Binder variants against a Roseobacteraceae NIPSNAP protein

The target was a NIPSNAP protein from Roseobacteraceae, possibly a single domain of it.

Target sequence: MISCTVRYEIDPDKLPEFEIYAKAWLHLVVKLGGIHHGYHMPHEGPNDIAYCHFSFASLADYEAYRAKMWDDPECLRAYEHAKATKCIRRYDRSFTKPMFNGATVDELGL

Starting minibinder: SEALFARFRRELRAFRDARFASRREERRAAARLRREIKAALTPEELREFVKRITKEGGFLELERVFQDENGPVHGEDAQFFAIL

Co-folded model of the target and the binder:
């Protein structure tokens, strides 16, 4: 399994617009075969930084997922919303592996 | 245009397959390719190109071309590439 973190630099005047976008992806990632771990919005600290976390079985599965999204009308609508509002100023995408293959505390005997 | 798509598809494949002597050389090559693509394609053509490359499993390589050493893709490109 691999996990993805997206760090967003958001226009702070457009956080509500970003929330509409994020709600769509909470559903859409799952619809297209991923696991969504949620969003983390600004609270204390910078007022314009948010994070998103999700997982796929592999990078190959992630690439297959991306190939499907452009055929999905809901994905297209979410993109058009972001394009129209310009709520995202910059982003970073990185992939990581779950420590201990994602074993629970019980599975590790802790 | 189809001719530009075919050209940039070949250049992206060449970038993917290249063996760079250093990360600096890789990032300079990526920056040149990014500038050429953005100079030749309209925003609509760029979106179509990315969709085609994505269908071939090339999204992450193309995203790497659009990133720079100071940070990620930004502006209108950010909205397009940031899609999960």
């Amino acid at each position: 399994m691999i996990s993805c973190t997206v760090r967003y630099e958001i226009d702070p005047d457009k956080l509500p617009e970003f929330e509409i976008y994020a709600k769509a992806w909470l559903h859409l990632v799952v619809k297209l075969g991923g696991i969504h771990h949620g969003y983390h919005m600004p609270h204390e600290g910078p007022n314009d930084i948010a994070y998103c976390h999700f997982s796929f079985a592999s990078l190959a599965d992630y690439e297959a997922y991306r190939a499907k999204m452009w055929d999905d009308p809901e994905c297209l609508r979410a993109y058009e919303h972001a394009k129209a509002t310009k709520c995202i100023r910059r982003y970073d995408r990185s992939f990581t592996k779950p420590m201990f293959n994602g074993a629970t505390v019980d599975e590790l005997g802790l | 245009s189809e001719a530009l798509f075919a050209r940039f598809r070949r250049e992206l494949r060449a970038f993917r397959d290249a063996r760079f002597a250093s990360r600096r050389e890789e990032r300079r090559a990526a920056a040149r390719l990014r500038r050429e693509i953005k100079a030749a394609l309209t925003p609509e053509e760029l979106r179509e190109f990315v969709k085609r490359i994505t269908k071939e499993g090339g999204f992450l390589e193309l995203e790497r071309v659009f990133q720079d050493e100071n940070g990620p893709v930004h502006g209108e490109d950010a909205q397009f590439f940031a899609i999960l």

All structures and binding outcomes described here were computed predictions, and none was measured.

With leucine in place of Phe81 and alanine in place of Ile83, the first design surpassed the starting binder in predicted binding. Leu81 still lay against target Tyr91 and added a backbone hydrogen bond to it. Ala83 kept isoleucine's contacts with target Trp25 and Met69 but no longer reached Tyr79, and binder Arg47 gained a salt bridge to target Glu80. Neither replacement could be credited alone, and this design became the parent for further changes.

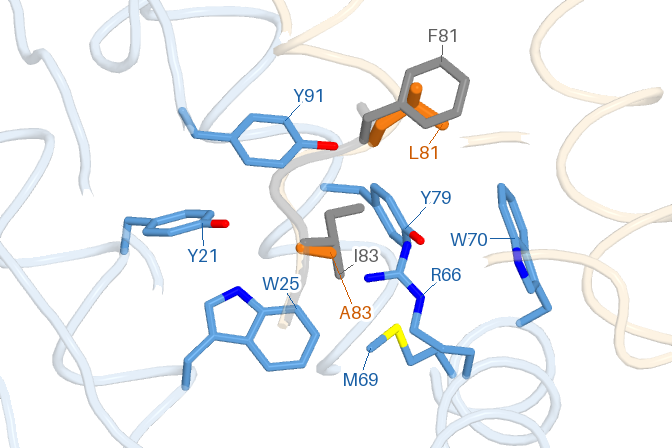
Leucine in place of Phe81 and alanine in place of Ile83 near target Trp25, Met69 and Tyr91, with old side chains gray, new ones orange and target residues blue. Each close-up shows one of several predicted models, with close polar atoms joined by dashes; the description keeps to bonds found in a majority of the models.

With asparagine in place of Phe59, the binder's predicted hold loosened greatly. In the parent, this fourth-helix phenylalanine rested on target Tyr62 and Arg66. Asparagine hydrogen-bonded to Arg66 but left Tyr62, while binder Glu63 and Val73 lost hydrogen bonds to target Tyr91. A small polar group apparently could not stand in for the ring.

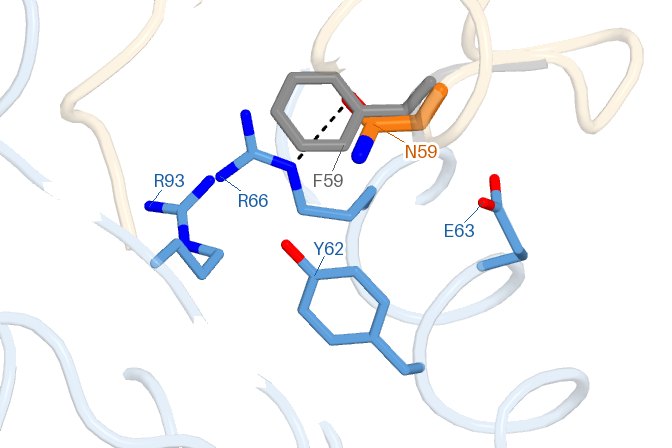
Asparagine in place of Phe59, near target Tyr62 and Arg66.

Phenylalanine in place of Thr54, glutamine in place of Phe59 and tyrosine in place of His74 made the modelled binder far less potent than the parent. The original residues had touched target Tyr62, Arg66, Trp70 and Arg90. No reliable pose emerged, so contacts could not explain the result.

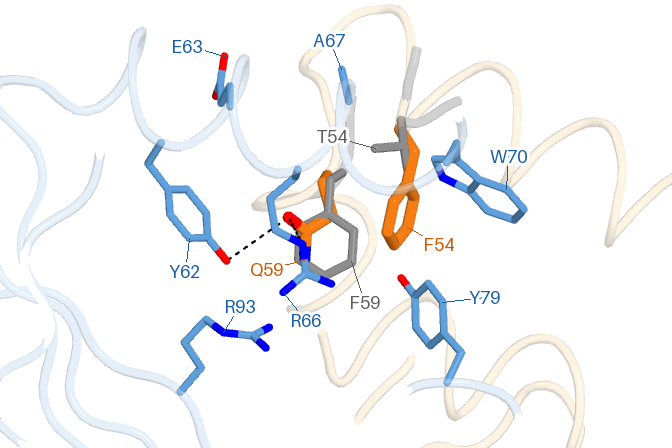
Glutamine in place of Phe59 and phenylalanine in place of Thr54, with target Tyr62, Arg66 and Trp70.

Tyrosine in place of Phe59 was expected to weaken binding. It preserved the packing against target Tyr62 and Arg66 and added hydrogen bonds to Arg66 and Arg93. Keeping the ring probably made it less costly than asparagine, but the new bonds may not have repaid the cost of partly burying a hydroxyl.

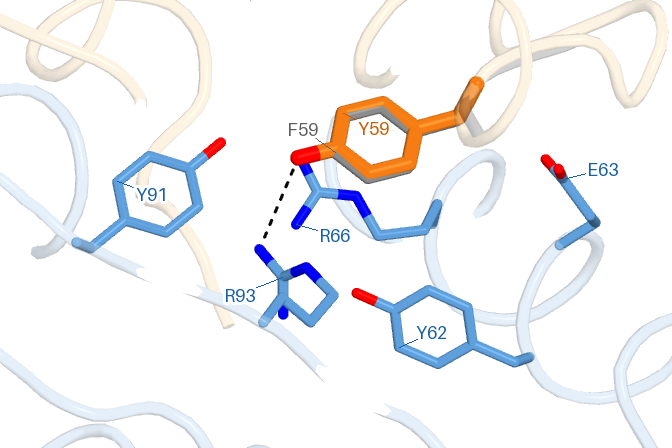
Tyrosine in place of Phe59, near target Tyr62, Arg66 and Arg93.

The design with glutamine in place of Lys55 and valine in place of Ala83 trailed the parent in computed binding. Gln55 gave up a salt bridge to target Asp71 and only grazed Ala67 and Trp70. Val83 kept alanine's contacts and reached target Tyr79, as isoleucine had. Either the lost charge pair or the added bulk could have been responsible.

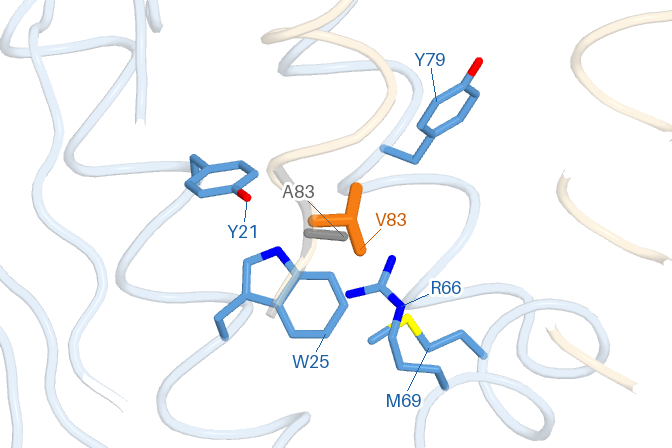
Valine in place of Ala83, near target Trp25, Met69 and Tyr79.

Given lysine in place of Phe59 and leucine in place of Ala82, the binder's hold was predicted to loosen sharply. The complex could not be modelled with confidence, leaving no new contacts to inspect. Lysine removed the ring from target Tyr62, and leucine may have crowded the spot where alanine met target Ile88 and Tyr91.

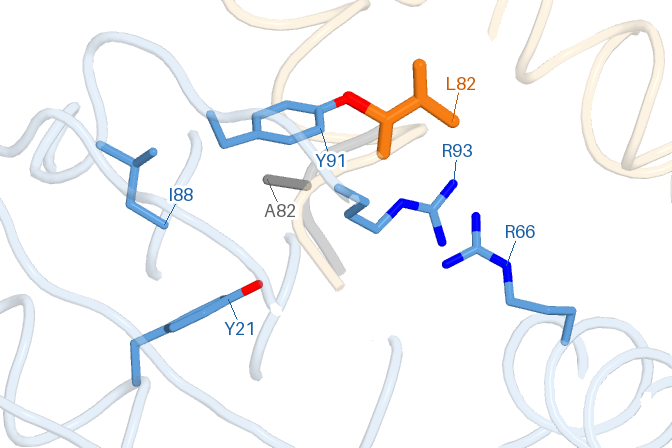
Leucine in place of binder Ala82, with target Tyr21, Ile88 and Tyr91.

Isoleucine in place of Lys51, with tyrosines in place of Gln79 and Ala83, lowered predicted potency relative to the parent. Ile51 stayed on target Trp70, while binder Tyr79 traded target Lys86 for target Ala82 and Lys83. Binder Tyr83 reached target Tyr21 and Tyr79 but lost Met69 and a backbone hydrogen bond to Arg93. Bulk at position 83 was again a plausible, though not isolated, cause.

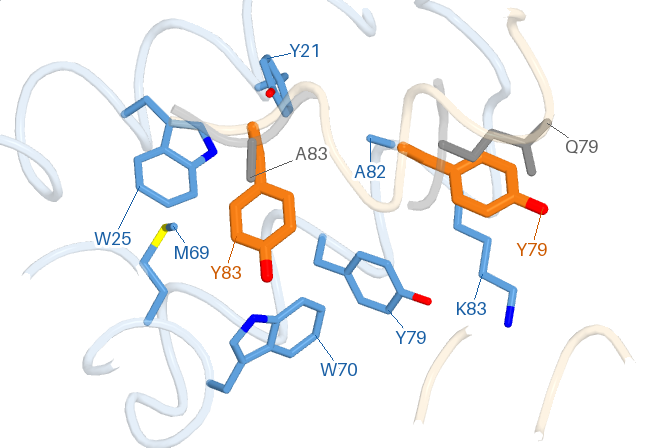
Tyrosines in place of Gln79 and Ala83, near target Tyr21, Trp25, Tyr79 and Lys83.

Arginine in place of Lys55 and aspartate in place of Gln67 were expected to weaken binding greatly. Arg55 retained the salt bridge to target Asp71, and Asp67 lost only a faint touch on target Arg93, which hardly explained so large a drop. Farther away, binder Arg47, Ala83 and Leu84 lost contacts with target Glu80, Met69 and Tyr62, respectively, suggesting a wider shift.

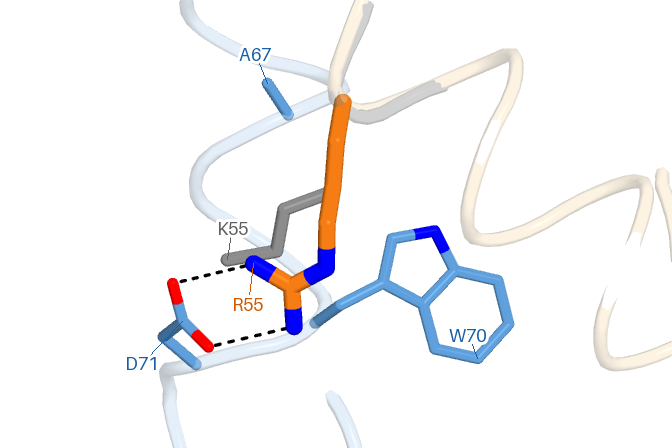
Arginine in place of Lys55, near target Trp70 and Asp71.

Predicted binding by the design with arginine in place of Pro72 surpassed that of the parent. The loop proline had leaned on target Arg90, whereas arginine formed a salt bridge with Glu9 on a target strand, apparently outweighing repulsion from nearby target Arg7. Binder Phe80 also gained contact with target Trp70. This design became the parent.

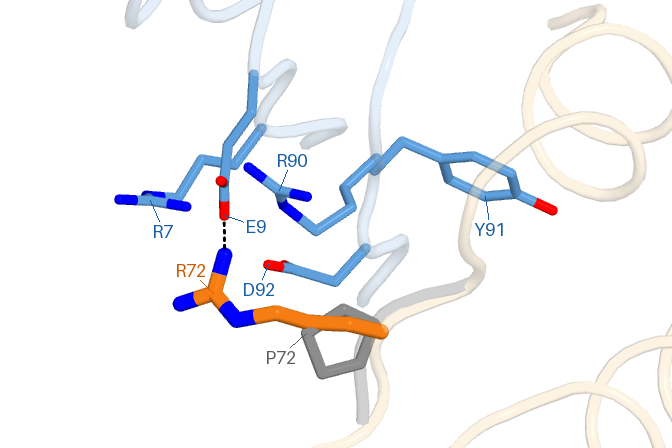
Arginine in place of Pro72, near target Arg7, Glu9 and Arg90.

With proline in place of Leu84, the binder's modelled hold tightened. This last residue still sat among target Trp25, Val29, Cys52 and Phe54, though it no longer reached Val6 or His36. Its backbone added hydrogen bonds to target Arg66 and Arg93, and binder Ala82 engaged target Tyr8. The compact, rigid ring may have positioned the chain end for these polar contacts while still occupying the hydrophobic pocket. Pro84 was carried forward.

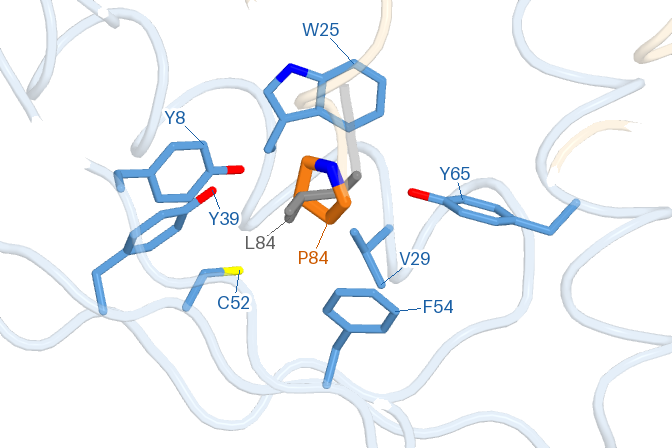
Proline in place of Leu84, among target Trp25, Val29, Cys52 and Phe54.

Methionine in place of Val73 left the binder about as potent as the parent in the prediction. Both residues lay against target Tyr91 and made the same backbone-to-backbone hydrogen bond with it, so the longer side chain seemed to add little. Valine was retained.

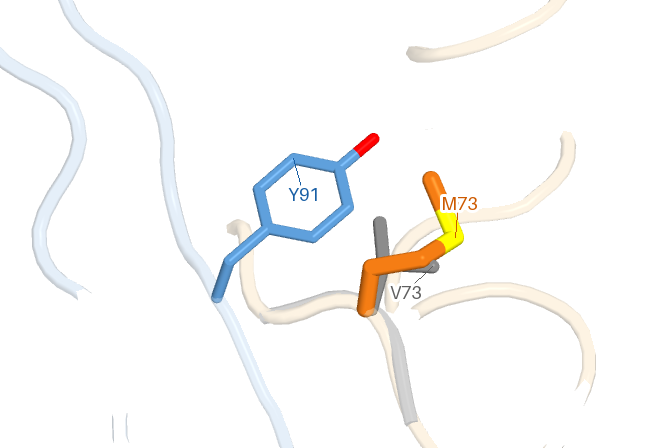
Methionine in place of Val73, beside target Tyr91.

Alanine in place of Gly71 was expected to weaken binding severely. Neither residue did more than brush the target, but the neighboring loop slipped along the target strand. Binder Val73 paired its backbone with target Arg89 instead of Tyr91, Gly75 lost its bond to target Arg89, and His74 left target Arg90. Glycine probably allowed a backbone shape that kept this pairing in register.

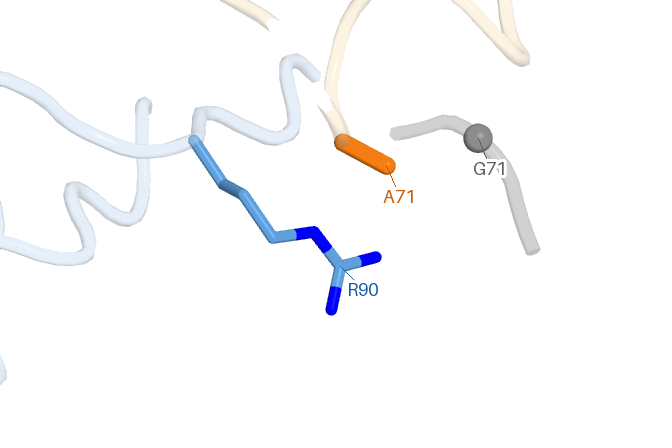
Alanine in place of Gly71 near target Arg90, with the old binder laid onto the new pose.

Computed binding with tryptophan in place of Pro84 fell far behind that of the parent. Tryptophan kept target Trp25 but exchanged Val29, Cys52 and Phe54 for packing against Arg66 and Met69, and binder Ala82 lost target Tyr8. The indole appeared too large for the pocket that had accepted leucine and proline.

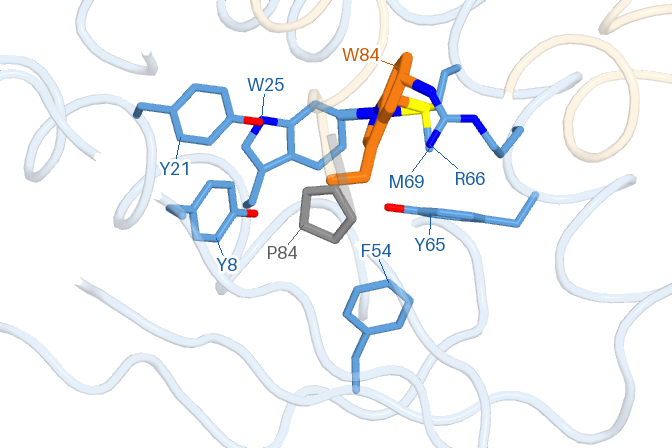
Tryptophan in place of Pro84, near target Trp25, Phe54, Arg66 and Met69.

When leucine stood in place of Ala83, the binder's predicted hold loosened. Leucine added packing against target Tyr21, Trp70 and Tyr79, but binder Ala82 lost target Tyr8 and Pro84 lost target Cys52. This single replacement suggested that bulk here unseated the neighbors, consistent with the poorer showing of designs bearing isoleucine, valine or tyrosine.

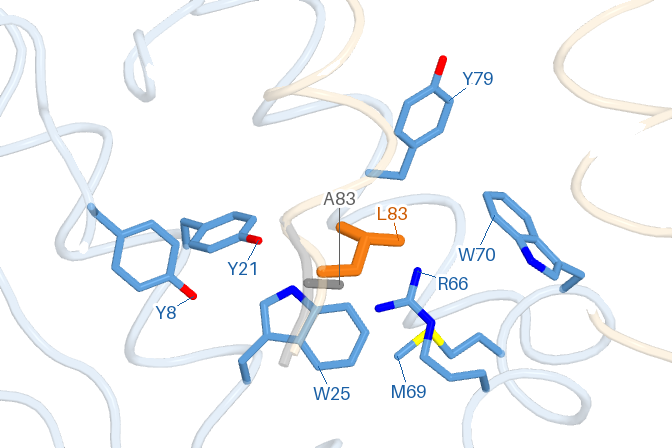
Leucine in place of Ala83, near target Tyr21, Trp25, Trp70 and Tyr79.

Glutamates in place of Arg47 and Lys51, with leucine in place of Phe80, rendered the modelled binder more potent than the parent. On the third helix, Glu47 swapped a salt bridge with target Glu80 for one with Lys83 and hydrogen-bonded to target Tyr79. Leu80 settled against target Trp70 and Tyr79, where phenylalanine had only skimmed Tyr79. Glu51 stayed on target Trp70 but sat near the like-charged Asp71, so it may not have helped. All three passed together into the new parent.

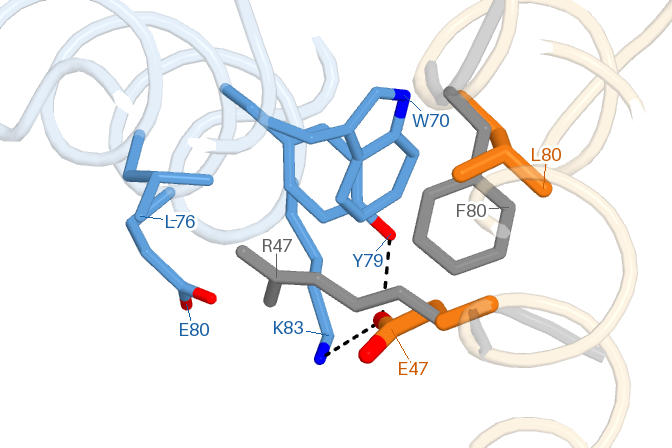
Glutamate in place of Arg47 and leucine in place of Phe80, near target Trp70, Tyr79 and Lys83.

Tyrosine in place of binder Ala82 was expected to weaken binding. Alanine had nestled among target Tyr8, Ile88 and Tyr91, with a backbone hydrogen bond to Tyr8. Tyrosine instead lay against target Tyr79, Ala82 and Lys83, presumably because the original space could not hold a ring.

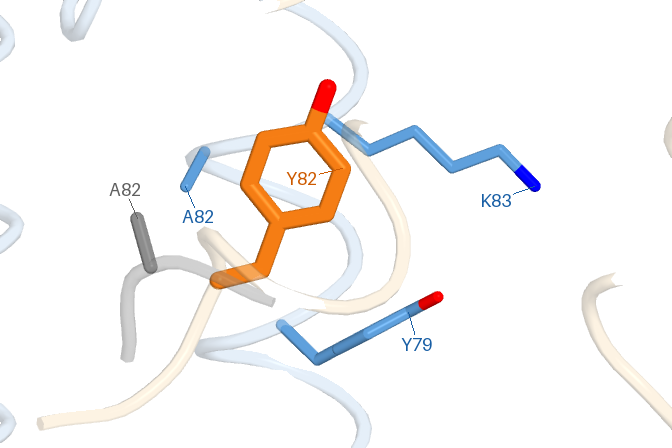
Tyrosine in place of binder Ala82 near target Tyr79, Ala82 and Lys83, with the old binder laid onto the new pose.

Predicted binding with glutamine in place of Gly57 resembled that of the parent. This loop glycine had scarcely met target Glu63, and glutamine made no lasting contact. Some nearby packing changed, but the position seemed more tolerant than Gly71. The replacement was not kept.

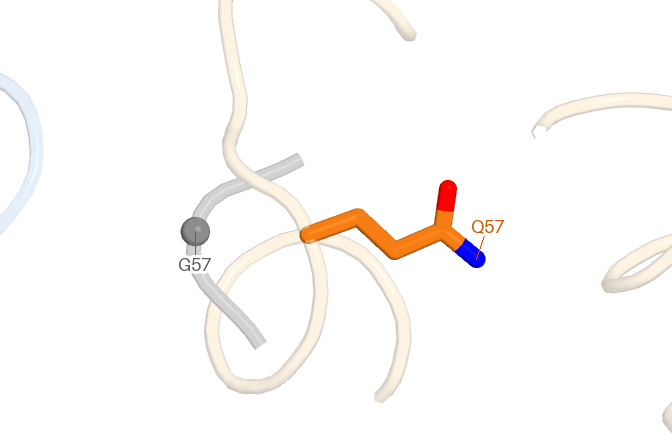
Glutamine in place of Gly57, with the old binder laid onto the new pose and no target residue near enough to draw.

With leucine in place of Glu47, serine in place of Ala83 and tryptophan in place of Pro84, the binder's computed hold loosened. Leu47 touched target Trp70 and Tyr79 but forfeited the salt bridge to Lys83. Ser83 hydrogen-bonded to target Tyr8 but lost the packing against Trp25 and Met69, and Trp84 again missed target Val29, Cys52 and Phe54. Any of these losses could have contributed.

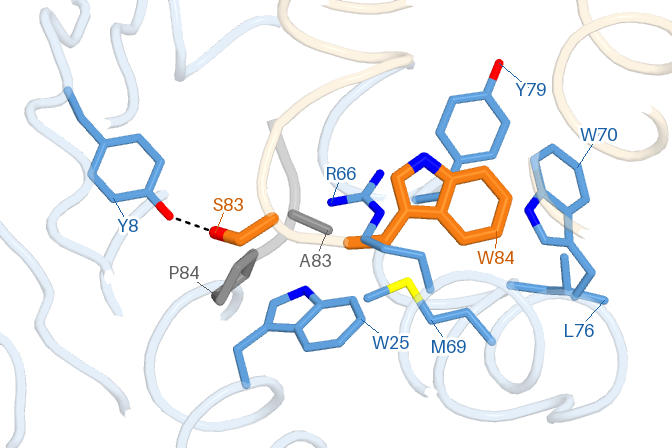
Serine in place of Ala83 and tryptophan in place of Pro84 near target Tyr8, Trp25 and Trp70, with the old binder laid onto the new pose.

The best design overall carried Glu47, Glu51, Arg72, Leu80, Leu81, Ala83 and Pro84, and its predicted binding far exceeded that of the start, with a confidently modelled interface.

Final sequence: SEALFARFRRELRAFRDARFASRREERRAAARLRREIKAALTPEELEEFVERITKEGGFLELERVFQDENGRVHGEDAQLLAAP

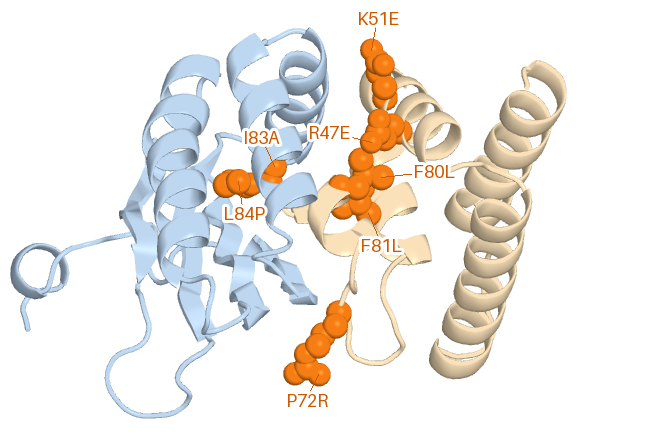
The whole final complex, with the target pale blue, the binder pale orange and side chains that differ from the start as orange spheres.

The predictions favored a compact binder C-terminus whose backbone could hydrogen-bond to target Arg66 and Arg93. That meant alanine at 82 against target Tyr8, Ile88 and Tyr91, alanine at 83 against Trp25 and Met69, and proline at 84 in the pocket of Trp25, Val29, Cys52 and Phe54. They also favored phenylalanine at 59 against target Tyr62 and Arg66, a positive charge at 72 near target Glu9, and glycine at 71, with the backbones of 73 and 75 paired to the target strand. Valine and methionine served about equally at 73.

Leucines at binder positions 80 and 81, glutamate at 47 facing target Lys83 and lysine at 55 facing target Asp71 were supported only by combined replacements. Binder Leu60 and Glu63 also sat in the interface but were never varied. The predictions argued against polar replacements at 59, alanine at 71 and bulky side chains at 82 through 84, even where these made new contacts of their own.